The target is a peptidase C39-like domain-containing protein from Burkholderia, and the sequence used may be just one domain of it.

Target sequence: MSEVFVDNLVGMRYISQDTLSPSYCGNGFSSEAEAQAWRDRACGIACVSMILLAKLQSTPPLGTLIKEGIERQAYVPEIGWSHYGLASMLADRGIEAEVKALSGVGALIELLSLGKSAILSVAPRLTPVISNGNIKKSGHLILVHGLVLKERSPTHCIFSDPDYEQGQGNFSFRREIHDVTSFSSFRGIVV

Starting minibinder, 64 residues: NEMTMGNYKEQTKLWQKLAKEYRKLMRIYRRNKRRGASKKEVKEVYDKAQKVREKLDKIAEHFS

Computed backbone of the complex, before any changes:
């Protein structure tokens, strides 16, 4: 039996966090150096941008959204993007957004089955890495926006990862539902 | 208490304050180990640092 793909963000196009591609100027930055500084830090904003594109059929340049996020104090260099700060950016544009800690993959499947999506926290670890008195970035945000069904049962979640090193040229990818616990604590923003 | 859209900025500022305290405590811990301070003295600073780390981790749950 063939697989059925359900995508809850109709009209979405993949948006990489790569602030230099196609150009720093096209991404709304004043210089290459400014864009470079955000290249590894823009995951949350790229996820917001993909949602804006799907829901509103347009999205500001990444640099414009980053400046807004900074103005909202949604970004902390050592730990990344505040889920509440990002949710406020969506809410101000009329997009319902709720910060949640989901109980597990079953709750994620349920929200996806109801036509919702999420910006989901993923990392090699479930908490920020603090090592030898130094605090290092440990978290990453990706977008989960669909399901793969086989014989009407969910088998995979559909993700879009803005990380340009992993998702270069890739738009959406699927992961088996039982694998999601291995890379997510199920914290994030439900839209 | 709980982080909300109304208070997350306050919690961010608290995180930054605690991060400075954690870094200070860990510098003291490392210095005490190098100087051969007593096991009790070394452990006391380490334990204090880990309590601050627990608070840092709680706040950070709402970031990336």

The site spanned target residues R72 to S88 and a second stretch from S121 to G139, with R187 nearby. The binder's first helix laid Y8, T12 and W15 against this surface, while its second helix led into a tail, F63 and S64, beside target W81. All structures here were computed rather than measured, so every effect on binding is a prediction.

The first trial, F63S, lowered predicted affinity. The binder's phenylalanine had rested against target V76, I79, W81 and S82, whereas serine sat by H83 and Y84 in a different binding pose. A small polar side chain probably could not anchor the tail on that largely hydrophobic patch.

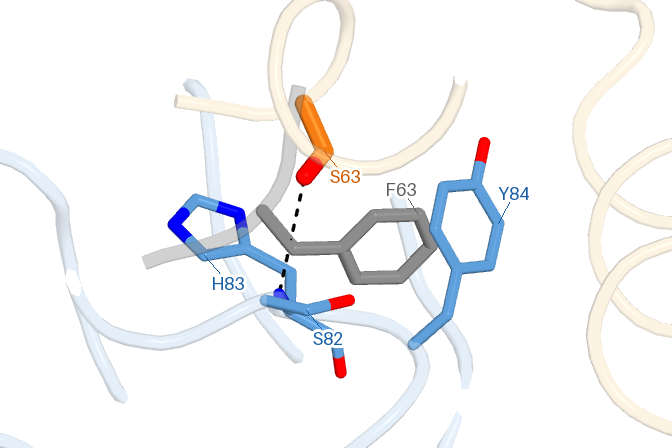
F63S near target S82, H83 and Y84, with the old binder laid onto the new pose, the old side chain gray, the new one orange and target residues blue. These views use one predicted model apiece and draw its polar contacts as dashes; a bond that most other predictions lack is treated as absent in the text.

Trial 2 combined K9A with A19P and underperformed in silico. Binder K9 had lain along target R72 and Q73, but alanine only grazed Q73. Proline at 19 made no steady contact and may have distorted the first helix, since binder W15 lost target E78 and I135. Either substitution could have been responsible.

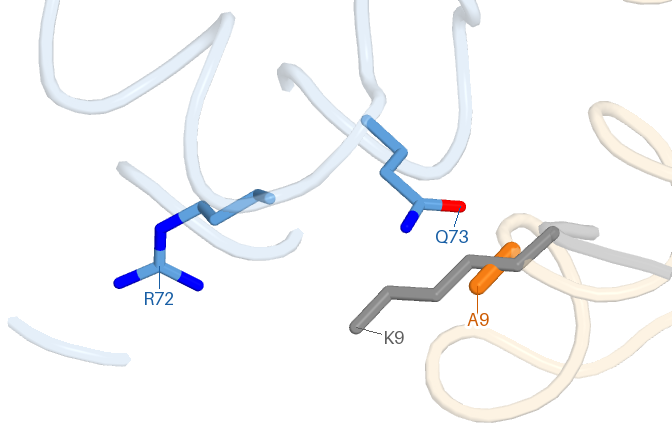
K9A beside target R72 and Q73.

With M3F and T12D in trial 3, predicted affinity was far lower, and the complex could not be modelled with confidence. Binder M3 had contacted target Y84, and T12 had rested on V76. A charged aspartate against valine is plausibly costly, though its effect was not isolated.

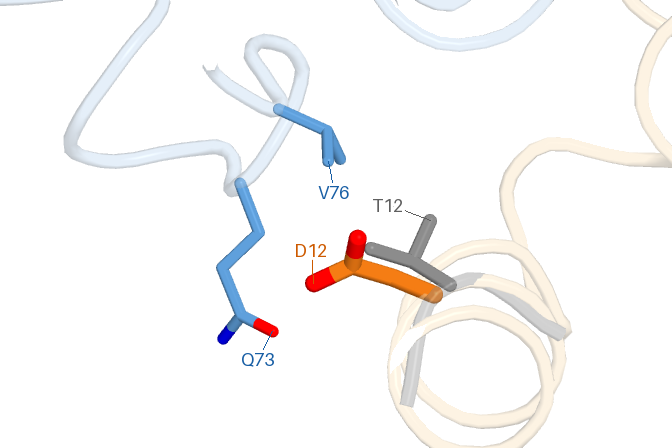
T12D near target Q73 and V76, with the variant laid onto the earlier pose.

Trial 4, Y8W with F63D, underperformed by a wide margin in silico and gave no reliable pose. Binder Y8 had hydrogen-bonded to the backbone of target R72 and lain against S82, Y84 and G85. Given the first trial, replacing F63's ring with a charge was the likelier culprit.

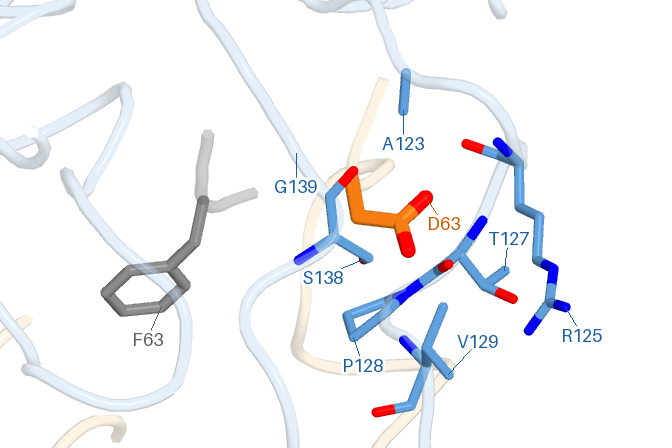
F63D with target R125, P128, S138 and G139, the variant laid onto the earlier pose.

Y8H alone lowered predicted affinity in trial 5, again leaving the pose uncertain. Histidine is smaller and more polar than tyrosine, and may have covered target Y84 and G85 less well.

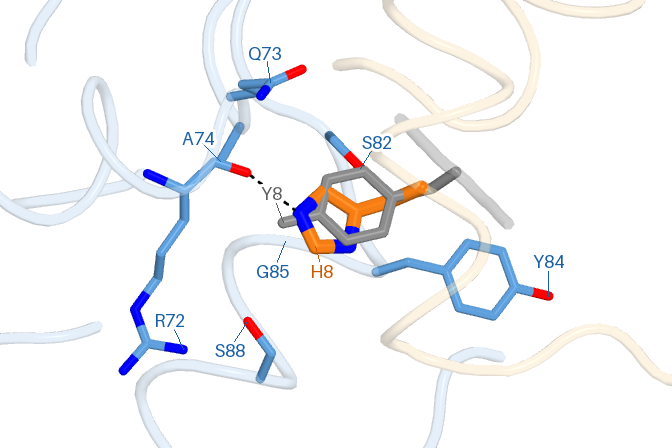
Y8H among target R72, S82, Y84 and G85.

In trial 6, E61G underperformed in silico. A backbone hydrogen bond from binder E61 to target R187 gave way to marginal contact with H83 and R187. Glycine's flexibility may have loosened the end of the second helix.

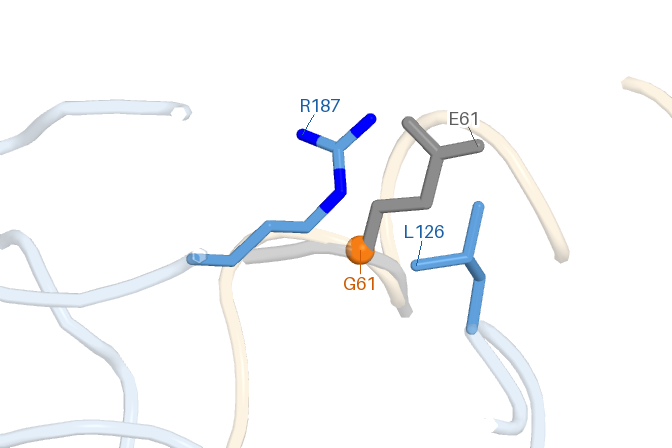
E61G near target L126 and R187.

Trial 7 paired R30Q with R53F, and predicted affinity was higher. Binder position 30 gave up its hydrogen bond to target N132. At 53, arginine had only brushed target P128, but phenylalanine settled on L126, T127 and P128. The backbones of binder A60 and F63 also gained hydrogen bonds to target K137, while E61 lost its backbone bond to R187. New hydrophobic packing is the likeliest explanation, although neither substitution was tested alone. Both were carried forward in the new running best.

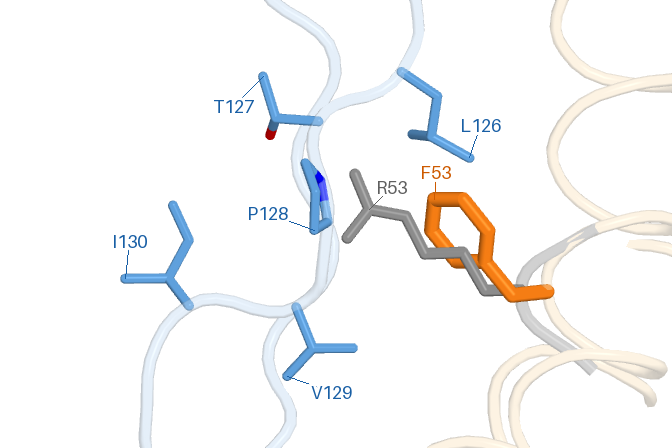
R53F beside target L126, T127 and P128.

A19L and A60L, in trial 8, sent predicted affinity far below the running best, with no dependable pose. Binder A19 had been at the edge of target I135, and A60 had fitted against I79 and L126. Leucine may have been too bulky at one or both positions.

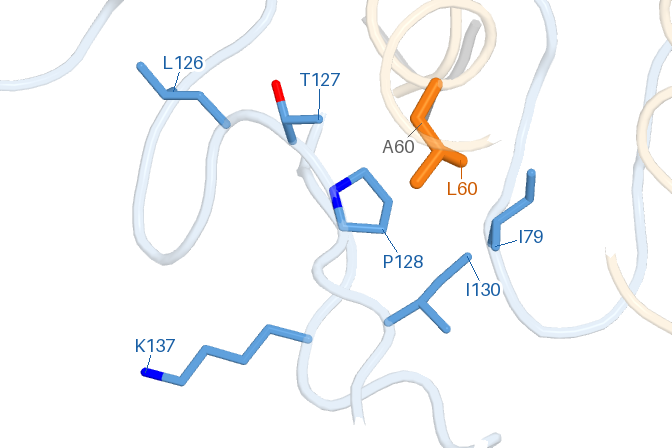
A60L among target I79, L126 and K137.

Trial 9 introduced D57P and E61R, which together underperformed badly in silico. In the running best, binder D57 formed a salt bridge with target R125, and E61 with R125 and R187. Proline lost that contact and probably strained the helix, while arginine put a positive charge beside R187. Binder F53 also came off target L126.

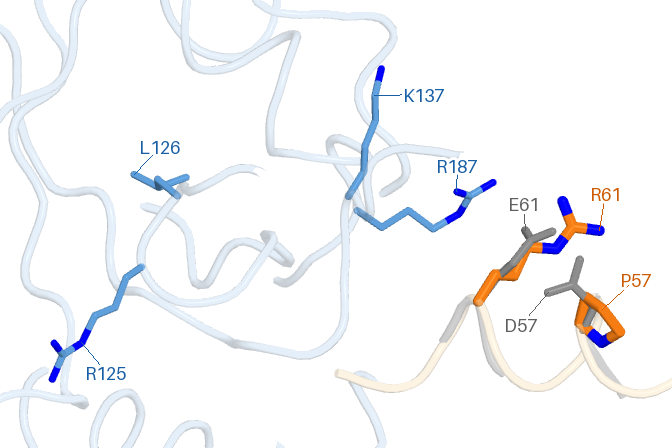
D57P and E61R near target R125, L126 and R187.

Predicted affinity was also far lower in trial 10, with Y8N and R23E, and no pose could be trusted. Asparagine removed the ring that had covered target Y84 and G85, echoing Y8H. Glutamate reversed the binder's charge next to target G133, which may have added to the loss.

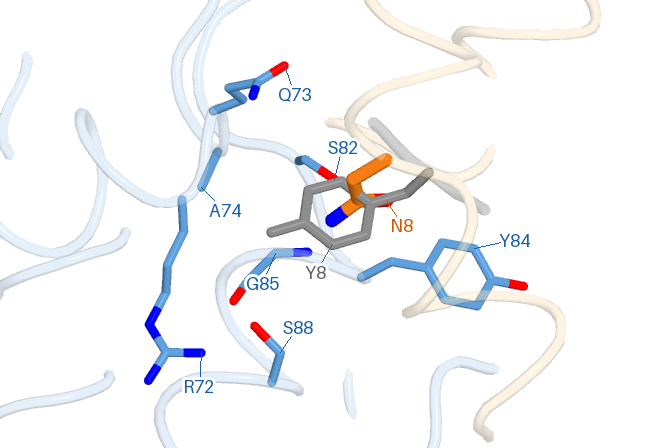
Y8N near target R72, Y84 and G85, with the variant laid onto the earlier pose.

The eleventh trial, R23L with L56E, underperformed in silico. Binder R23 had touched target G133, and L56 had skimmed L126 and I135, but neither replacement kept a steady contact. Binder W15 and Y22 lost target I135, and F53 lost L126, suggesting that a charge at 56 may have disturbed this hydrophobic cluster.

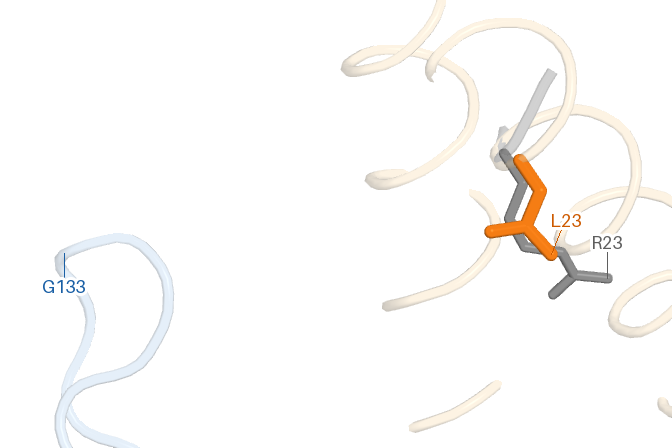
R23L near target G133.

For M5F with L56W in trial 12, predicted affinity dropped sharply and the pose was unresolved. Binder M5 had lain across target Y84, A87 and S88, with L56 near L126 and I135. One or both rings may have been too large or rigid for the space.

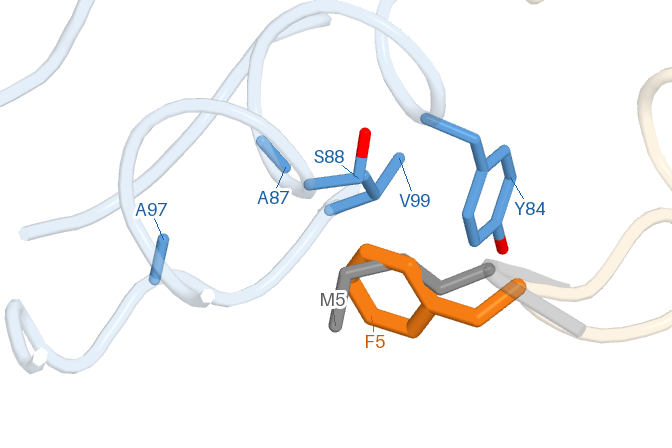
M5F beside target Y84, A87 and S88.

Trial 13, H62Y with S64N, outperformed the running best in silico. Like histidine, the binder's new tyrosine lay on target Y84 and made a backbone hydrogen bond with H83. Asparagine kept the bonds to target W81, H83 and S121 and touched G80, but lost G139 and K137. Binder A60 lost target I79 and K137 too, so the contacts did not clearly explain the gain. Both substitutions were kept.

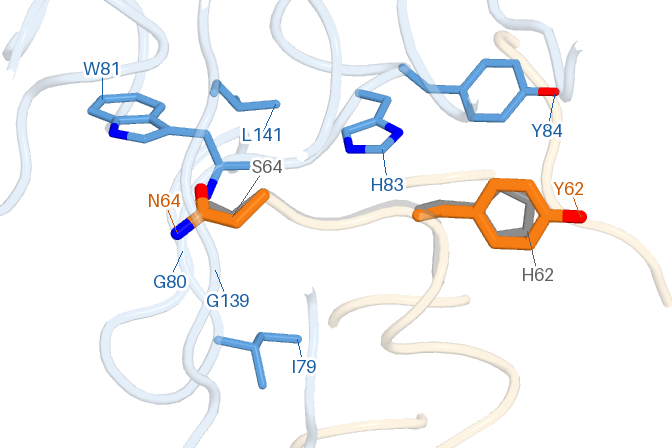
H62Y and S64N near target G80, W81, H83 and Y84.

Y8W on its own raised predicted affinity in trial 14 and joined the running best. Tyrosine's hydrogen bond to target R72 disappeared, but the larger indole spread beyond Y84 and G85 onto R72, Q73, A74 and S82. Binder R23 gained a salt bridge with target E78 and A60 regained its contacts, while M5 and K9 lost some of theirs. Together with Y8H and Y8N, this suggested that aromatic surface mattered more than the hydrogen bond, and it strengthened the case against F63D in trial 4.

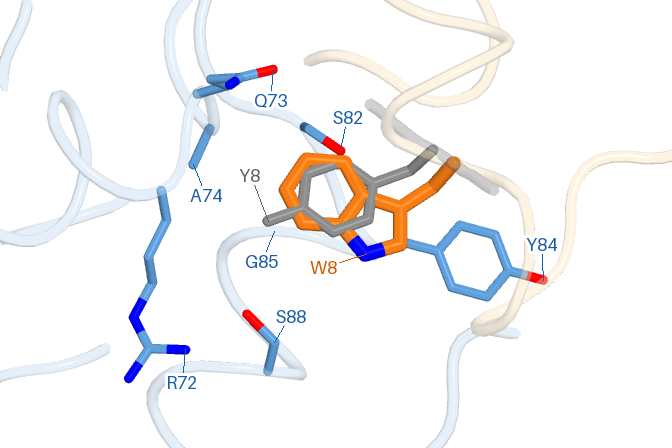
Y8W among target R72, Q73, A74, S82, Y84 and G85.

In trial 15, R23Q and F63W lowered predicted affinity. Glutamine traded the salt bridge with target E78 for contact with G133 and a hydrogen bond to N134. Tryptophan kept phenylalanine's partners, but binder A60 lost target I79 and N64 lost G139. Either the missing charge or crowding in the tail could account for the result.

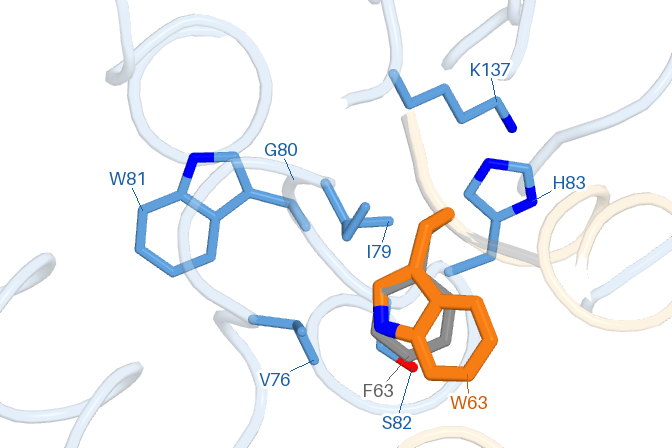
F63W among target V76, I79, W81 and S82.

The best design overall was that of trial 14, carrying Y8W, R30Q, R53F, H62Y and S64N. It had a confidently modelled interface and far outperformed the start in silico.

Final sequence: NEMTMGNWKEQTKLWQKLAKEYRKLMRIYQRNKRRGASKKEVKEVYDKAQKVFEKLDKIAEYFN

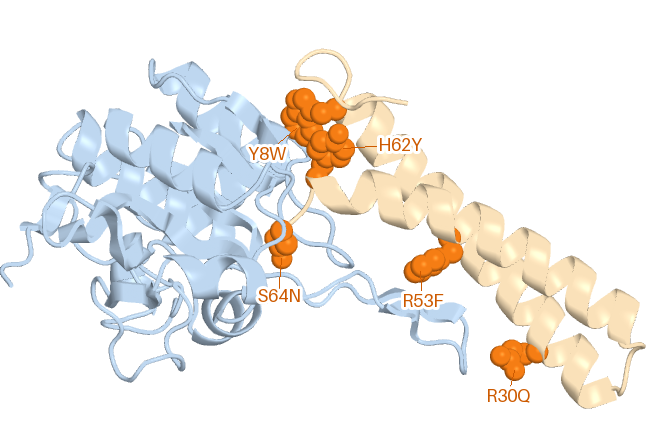
The final complex, with the target pale blue, the binder pale orange and the side chains that differ from the start as orange spheres.

For this target, the predictions favor a binder with well-placed aromatic rings: tryptophan at 8 over target R72 to A74 and Y84, W15 against V76, I79 and I135, phenylalanine at 53 on L126 and P128, and F63 on V76, I79 and W81. They favor a tail whose backbone can hydrogen-bond with target W81 and H83, here using Y62 and N64. Acidic residues at binder 57 and 61 appear to suit target R125 and R187, and arginine at 23 suits E78.

The predictions argue against small polar residues at binder 8 or 63 and glycine at 61. More tentatively, because these came from paired substitutions, they discourage proline within the helices, positive charge at 61, acids at 12 or 56, and extra bulk at 5, 19, 56 or 60.